Fitting a small helical binder to a winged helix DNA-binding protein

How does a small protein hold on to a helical surface where oily and charged side chains sit side by side? The target, a winged helix DNA-binding protein from Lichenicoccus roseus, offers aromatic rings and low patches of alanine among glutamates and arginines. A binder has to cover the nonpolar parts without leaving charges stranded.

The target sequence: MCGDSIGMVEFGRRMSRLGAGWRREVDLELRHFGLTEATWRPILMLGQMEAPARQTDLARALDIESTSLVRLLDRLEQGGLIERVGDVLDRRSKRISVTPAGANLYRQVYAVCEAVGTRVLAAVSEDERRLCASIFDRIERAMLQRPADDAPDDRQRS

The starting binder, 66 residues long: MTDFERLVREIHRRARRAARVARRGGEEAVLEELARAARVLDPEDLEIFSVLFFVYYRRGYDDDDD

The predicted pose of the binder on its target:
């Protein structure tokens, strides 16, 4: 009765569920160290971005609204993990750098992410992971190529 | 691979091995494995080691639970 093929809608739903599940596994481990998603996710993203990072790029990476990001950044700055700087060319464009304490936290969060991946992917061979990475690259490329990156005025954009 | 990513991988293997030893030896073994790591790793690397050690120690990712 169950079909062997996977449809486009189900494929997309599986990707979404796996992404959320992976994030939850990391959060469970980091909770033992007193960290919340509000702390470790932005630190992980910032540590993988070219510093200083644009605030809009971070909001996109976190998939959150600007108002949520402002409160998040306030908390991280109060905690000594980041600092905000003005963009030399555009003062409305905020830039974010991790502090030495933030960089140290990034190293720890990264290590936990690797440990989680080692556990979750234990039954997935290296060849299968390589194939999946190739597939992910093609999907991501298709999504980034479709609309123009610098077309902010509408959904058809430029 | 960056130097940091390589370092994390090496510390990861060390922490997993140490946690396996400590799970068999109980709380006294935990202190001994942490002390052993502290003699070899500088403070920043020891922080990474300690985080990873307790991830493995608490969950038992090795065959011990399998």
């Amino acid at each position: 009765m169950c079909g062997d093929s996977i449809g486009m809608v189900e494929f997309g739903r599986r990707m979404s569920r796996l992404g959320a599940g992976w994030r939850r596994e990391v959060d469970l481990e980091l909770r033992h160290f007193g960290l919340t998603e509000a702390t470790w996710r932005p630190i992980l993203m910032l540590g993988q971005m070219e510093a200083p990072a644009r605030q809009t790029d971070l909001a996109r990476a976190l998939d959150i609204e600007s108002t949520s990001l402002v409160r998040l950044l306030d908390r991280l700055e109060q905690g000594g993990l980041i600092e905000r700087v003005g963009d030399v060319l555009d003062r409305r464009s905020k830039r974010i750098s991790v502090t030495p304490a933030g960089a140290n936290l990034y190293r720890q969060v990264y290590a936990v992410c690797e440990a989680v991946g080692t556990r979750v992917l234990a039954a997935v061979s290296e060849d299968e992971r390589r194939l999946c990475a190739s597939i992910f690259d093609r999907i991501e490329r298709a999504m980034l190529q479709r609309p123009a990156d610098d077309a902010p005025d509408d959904r058809q954009r430029s | 691979m960056t130097d940091f990513e390589r370092l994390v991988r090496e510390i990861h293997r060390r922490a997993r091995r140490a946690a396996r030893v400590a799970r068999r030896g109980g709380e006294e073994a935990v202190l001994e494995e942490l002390a052993r790591a502290a003699r070899v790793l500088d403070p920043e690397d020891l922080e990474i080691f300690s985080v990873l050690f307790f991830v493995y120690y608490r969950r038992g990712y090795d065959d011990d639970d399998d």

The binder meets the site with its first and third helices. Every structure and outcome here is an in silico prediction, with nothing measured. Each candidate is made from the running best and compared with it, and mutations always refer to the binder.

In the starting design, E5 on the first helix rests against the target's Y110. What does E5Y do, offering a ring in place of an acid?

Result: The candidate underperforms in silico. It cannot be placed reliably on the target, so there are no contacts to explain why.

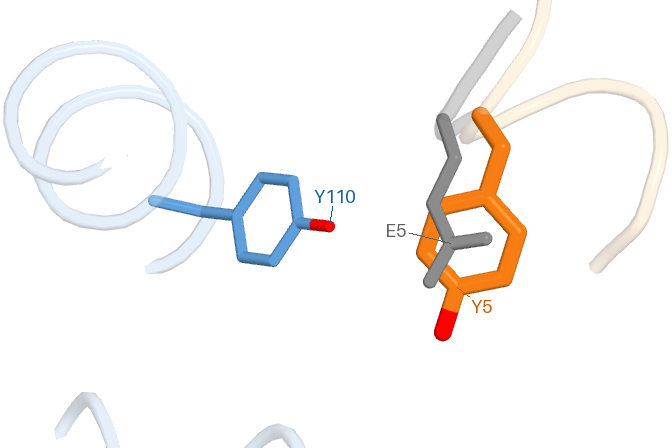
E5Y beside target Y110, with the old side chain gray, the new one orange and target residues blue. Dashes in these pictures mark polar contacts in a single prediction; some don't hold up in repeat predictions, and the text doesn't count them.

One turn along, V8 nestles among the target's Y110, A111 and E114. How does the larger ring of V8Y fare?

Result: It underperforms in silico, with no dependable bound arrangement. Tyrosine may be too large for the space that valine fills.

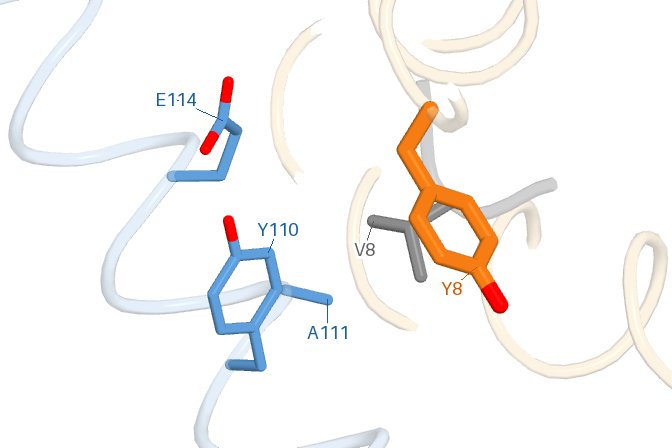
V8Y with target Y110, A111 and E114.

Binder F4 lies against target Y106, R107 and Y110, while on the third helix L52 covers A111 and R58 leans on H32. What comes of F4M+L52Y+R58Y?

Result: The combination underperforms in silico, and its placement is uncertain. Crowding over A111 is plausible, but any of the mutations could be responsible.

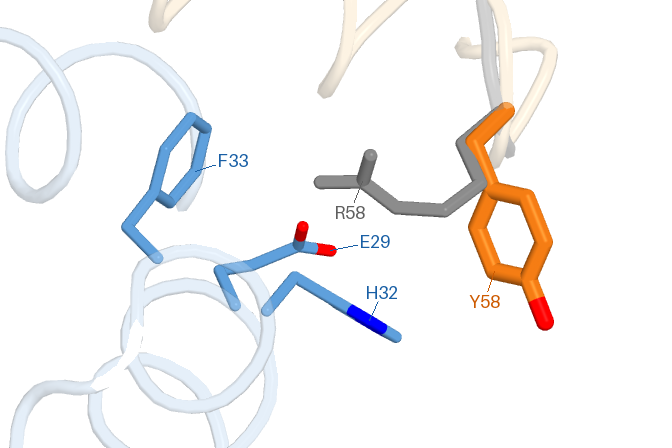
R58Y overlaid on the earlier design's pose, with target E29, H32 and F33.

Neither L7 nor D45 of the binder keeps a regular contact with the target. What if both become glutamate while R58, beside target H32, becomes histidine, in L7E+D45E+R58H?

Result: In silico this underperforms, again without a trustworthy pose. Shortening residue 58 might matter, as might putting a charge where leucine could be supporting the fold.

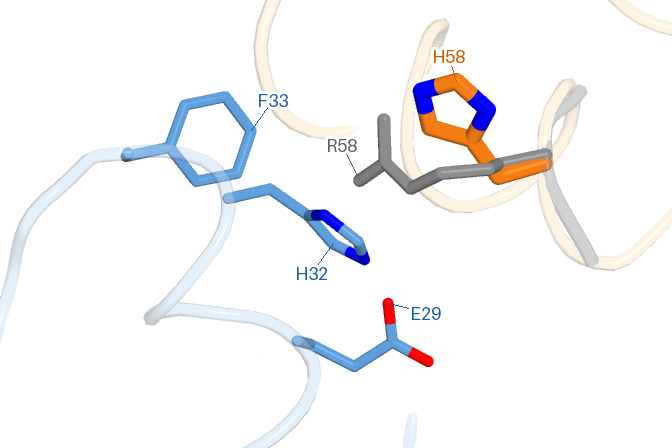
R58H with target E29, H32 and F33.

Binder H12 touches target A115 and T118, E44 grazes R107, and V55 meets F33. Where does H12R+E44D+V55F lead?

Result: The candidate performs about level in silico and is set aside. R12 adds a salt bridge to E114, D44 settles against R107, and F55 trades F33 for E29, A115 and V116, while binder Y56 loses A115. Gains and losses may cancel.

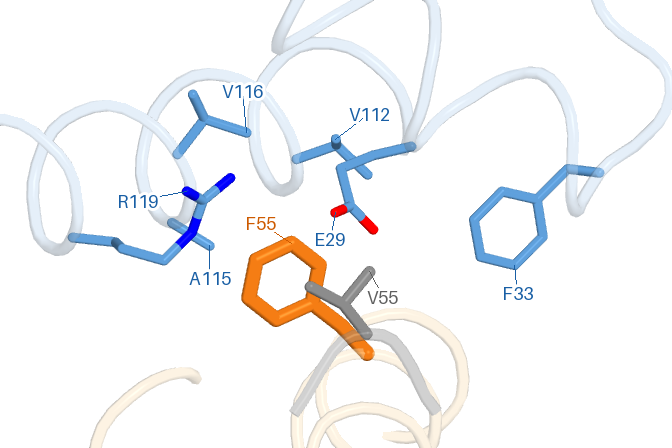
V55F with target E29, F33, V112, A115, V116 and R119.

On the third helix, E47 makes a hydrogen bond to the target's N104. What happens with E47D, the same charge on a shorter side chain?

Result: E47D outperforms in silico and becomes the running best. Aspartate keeps the bond and also lies against Q108. Elsewhere, binder E5 gains a hydrogen bond to Y110 and H12 one to the backbone of A111, though some contacts slip, including Y56 with A115. The shorter, less flexible acid may seat the helix more snugly.

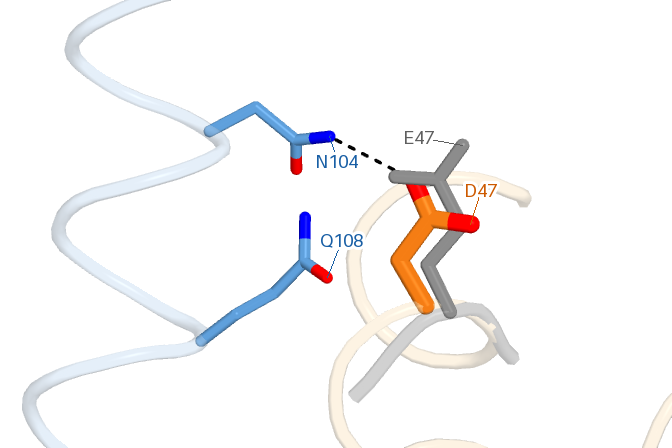
E47D with target N104 and Q108.

Besides that backbone bond, binder H12 now touches target E114 and A115. H12M exchanges its polar ring for a flexible, nonpolar chain. How does the trade go?

Result: The mutation outperforms in silico and is kept. M12 gives up the hydrogen bond but stays against E114 and A115, and binder V51 now reaches V112. Methionine probably molds to this shallow patch and costs less to pull out of water.

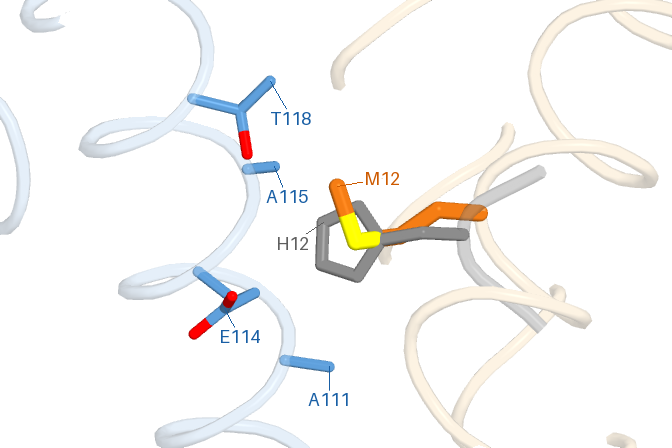
H12M with target A111, E114, A115 and T118.

Binder L52 sits over the target's A111. What follows from L52K, which puts a long, positively charged side chain there?

Result: It underperforms by a wide margin in silico. The binder adopts another pose, with K52 making no lasting contact. Alanine offers a charge no partner, so burying lysine here is probably costly.

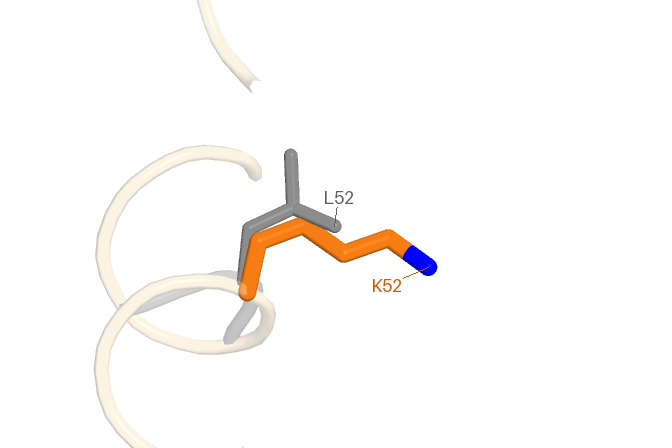
L52K in close-up, with no target residue near enough to draw.

In the running best, F4 touches target R107 and Y110, E5 touches Y110, and A35 on the second helix has no regular target contact. What about F4L+E5Y+A35R?

Result: Together they outperform in silico, and all are carried forward. L4 takes in Y106 as well as R107 and Y110, Y5 lies against E114, and R35 stays off the interface. Leucine may fit better, and tyrosine removes a negative charge near E114. Yet E5Y alone underperformed in the starting design, so its value may depend on context, and no single mutation can take the credit.

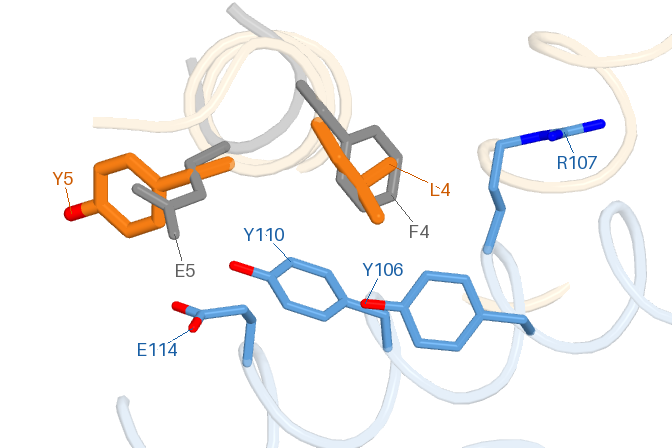
F4L and E5Y with target Y106, R107, Y110 and E114.

Binder Y5 and M12 both touch target E114, and M12 also covers A115. Between them, R9 forms a salt bridge to E114 and a hydrogen bond to T118. What does Y5E+R9P+M12A do to this stretch?

Result: The candidate underperforms heavily in silico. The pose changes, and none of the new residues holds a contact. Proline lacks the backbone NH needed within a helix and may distort it, though the lost side chains could matter just as much.

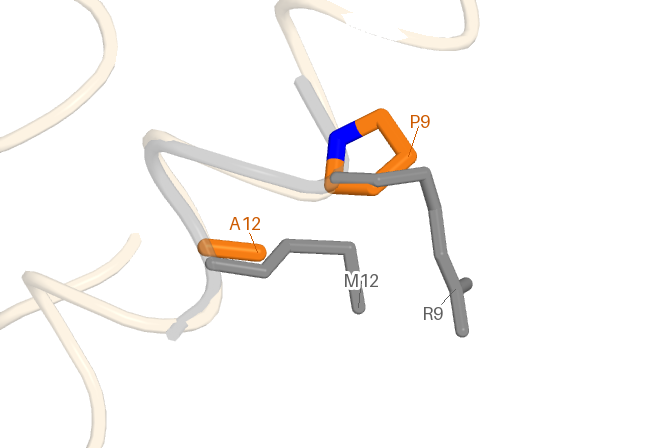
M12A and R9P in close-up, with no target residue near enough to draw.

Binder V51 fits against target F33, Q108 and V112. Y5E+R35A+V51F enlarges it, while restoring the original residues beside target E114 and on the noncontacting second helix. Which way does this go?

Result: It underperforms in silico. F51 extends its reach to target L30 and L35, but E5 sits near the like-charged E114, and binder R9 comes close to R129. Repulsion may outweigh the extra packing, or the ring may itself fit poorly. More contact does not guarantee stronger predicted binding.

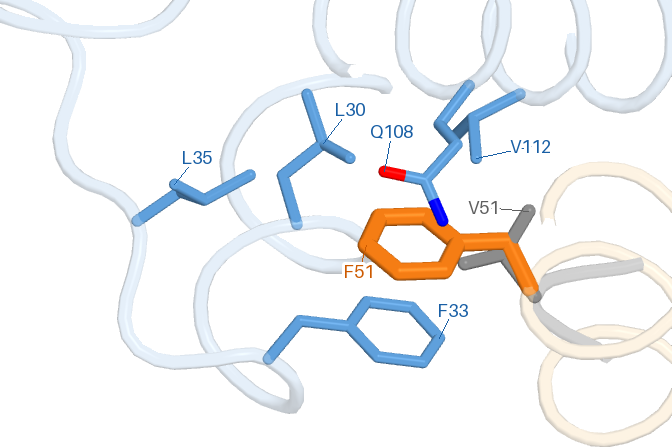
V51F with target L30, F33, L35, Q108 and V112.

Binder L4 lies against target Y106, R107 and Y110, and E44 pairs with R107. R58 now forms a salt bridge to E29 and a hydrogen bond to H32. How does L4F+E44A+R58F compare?

Result: In silico it underperforms by a long way. F4 misses Y106, A44 only brushes R107, and F58 leaves the interface. Losing charge pairs at both ends of the third helix is a likely cause, though the mutations are not tested separately.

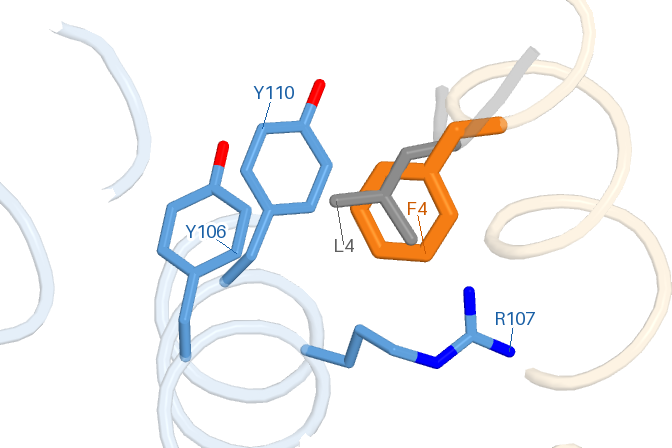
L4F with target Y106, R107 and Y110.

V21, on the binder's first helix, has no persistent contact with the target. Does trimming it with V21A matter?

Result: In silico performance is essentially unchanged, and the running best stays. A21 is also clear of the target, and the fold seems to tolerate the smaller side chain.

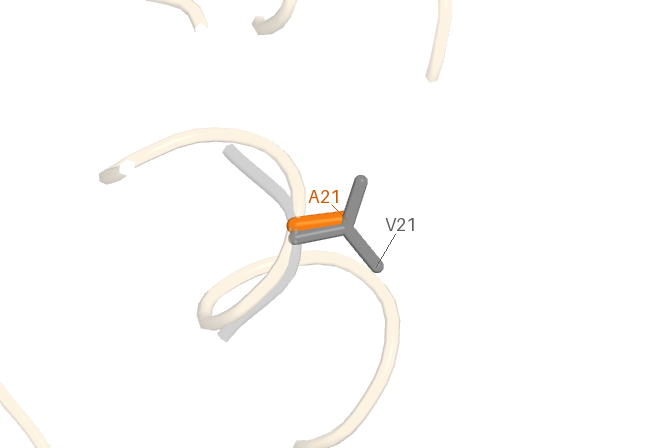
V21A in close-up, with no target residue near enough to draw.

Binder R59 forms a salt bridge with target E29 but also lies against the like-charged R119. R59L removes attraction and repulsion together. What is the balance?

Result: R59L underperforms severely in silico, and no reliable pose emerges. Since this is a lone mutation, the arginine itself appears important, probably because pairing with E29 is worth more than the nearness of R119 costs.

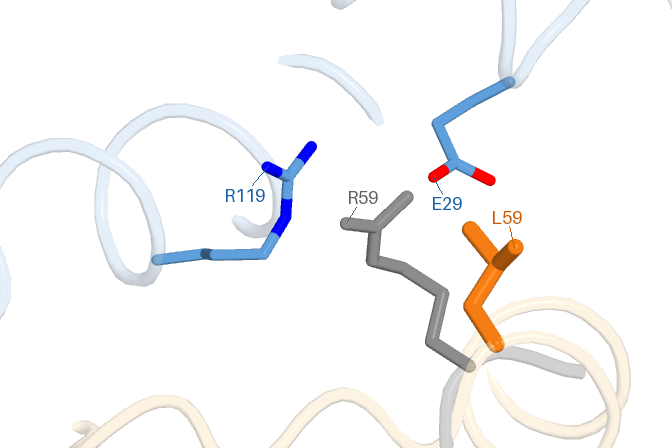
R59L overlaid on the earlier design's pose, with target E29 and R119.

Binder M12 covers target E114 and A115, V55 touches F33, and R58 engages E29 and H32. What happens with the polar replacements in M12D+V55K+R58S?

Result: This candidate underperforms sharply in silico and finds no convincing placement. An acid beside E114, a charge against F33 and the loss of arginine's reach are all plausible reasons.

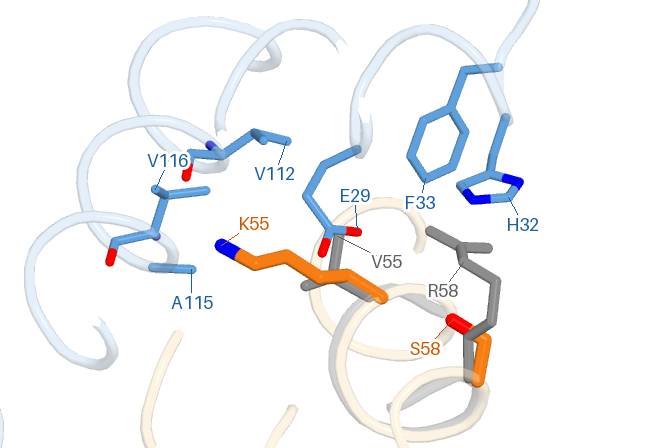
R58S and V55K overlaid on the earlier design's pose, with target E29, H32, F33, V112, A115 and V116.

L4I+D47L+V55I alters the binder's leucine against target Y106, R107 and Y110, its aspartate against N104 and Q108, and its valine against F33. How do these aliphatic replacements fare?

Result: They underperform greatly in silico. I4 keeps the same neighbors, but L47 cannot make the hydrogen bond and only skims N104 and Q108. I55 shifts to E29 and V112, while binder V51 loses V112 and F54 loses F33. The pattern suggests an unseated third helix, without showing which mutation is to blame.

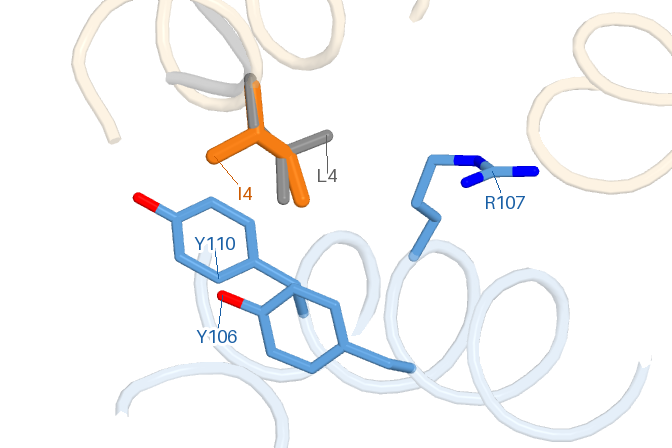
L4I with target Y106, R107 and Y110.

I11, L31 and S50 lie on the binder's first, second and third helices, and none keeps a contact with the target. What does I11L+L31E+S50K bring?

Result: The set outperforms in silico and becomes the running best. The new residues also stay off the target, so their contacts do not explain the gain. An effect on the binder's own fold or surface charge is possible.

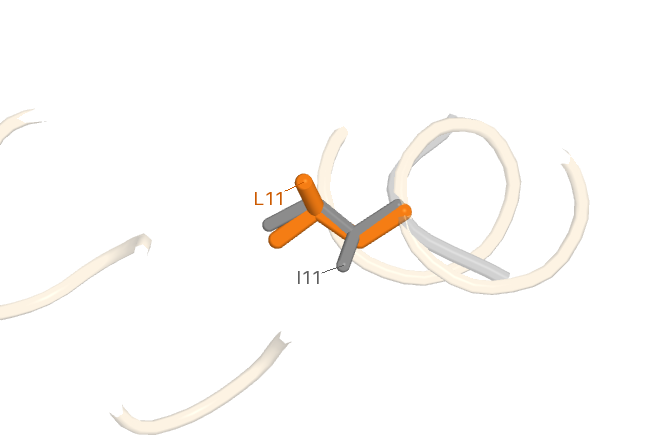
I11L in close-up, with no target residue near enough to draw.

D62, near the binder's C terminus, has no lasting partner on the target. What is the effect of D62G, which removes a charge and frees the backbone?

Result: The candidate roughly matches the running best in silico and is not adopted. G62 makes no regular contact either, so this position seems to matter little.

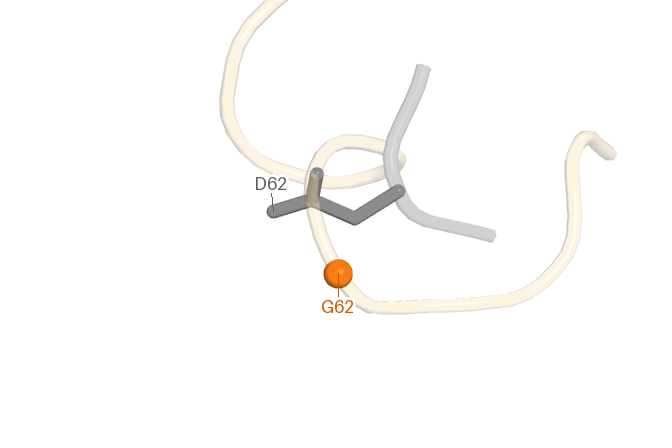
D62G in close-up, with no target residue near enough to draw.

The overall best is therefore the design carrying F4L+E5Y+I11L+H12M+L31E+A35R+E47D+S50K. It far outperforms the starting binder in silico, and its interface is predicted with confidence.

Its sequence: MTDLYRLVRELMRRARRAARVARRGGEEAVEEELRRAARVLDPEDLDIFKVLFFVYYRRGYDDDDD

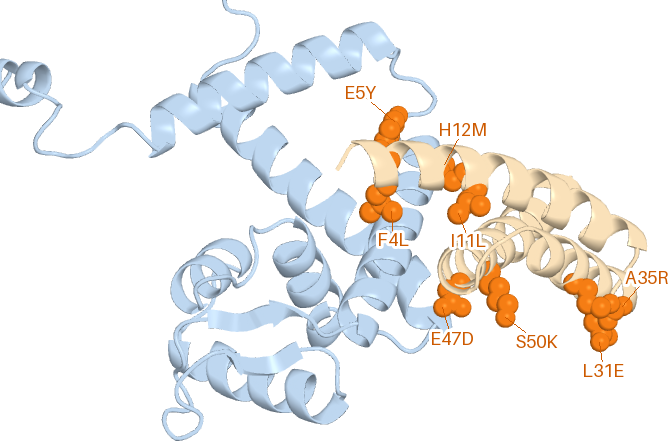
The final complex, with the target pale blue, the binder pale orange and side chains that differ from the start as orange spheres.

So what does this target want? The predictions favor a nonpolar center of moderate size. On the binder's first helix, L4 meets target Y106, R107 and Y110, V8 sits over Y110 and A111, and a flexible M12 covers E114, A115 and T118. On the third, V51, F54 and V55 gather around F33, with I48 against R107 and L52 over A111.

Around that center, they favor polar side chains matched to their partners. Binder D47 supplies a short acid for target N104, E44 and D45 pair with R107, and R9 reaches E114 and T118, with an uncharged Y5 beside E114. R58 lies along H32, and R59 pairs with E29 despite nearby R119. Single mutations give the clearest support to V8, M12, D47, L52 and R59; the other preferences rest on combinations or modelled contacts.

The predictions disfavor tyrosine at binder position 8, lysine at 52 and leucine in place of R59. Less directly, they argue against acids facing target E114, proline within the first helix, and stripping the polar side chains from binder positions 44, 47 and 58.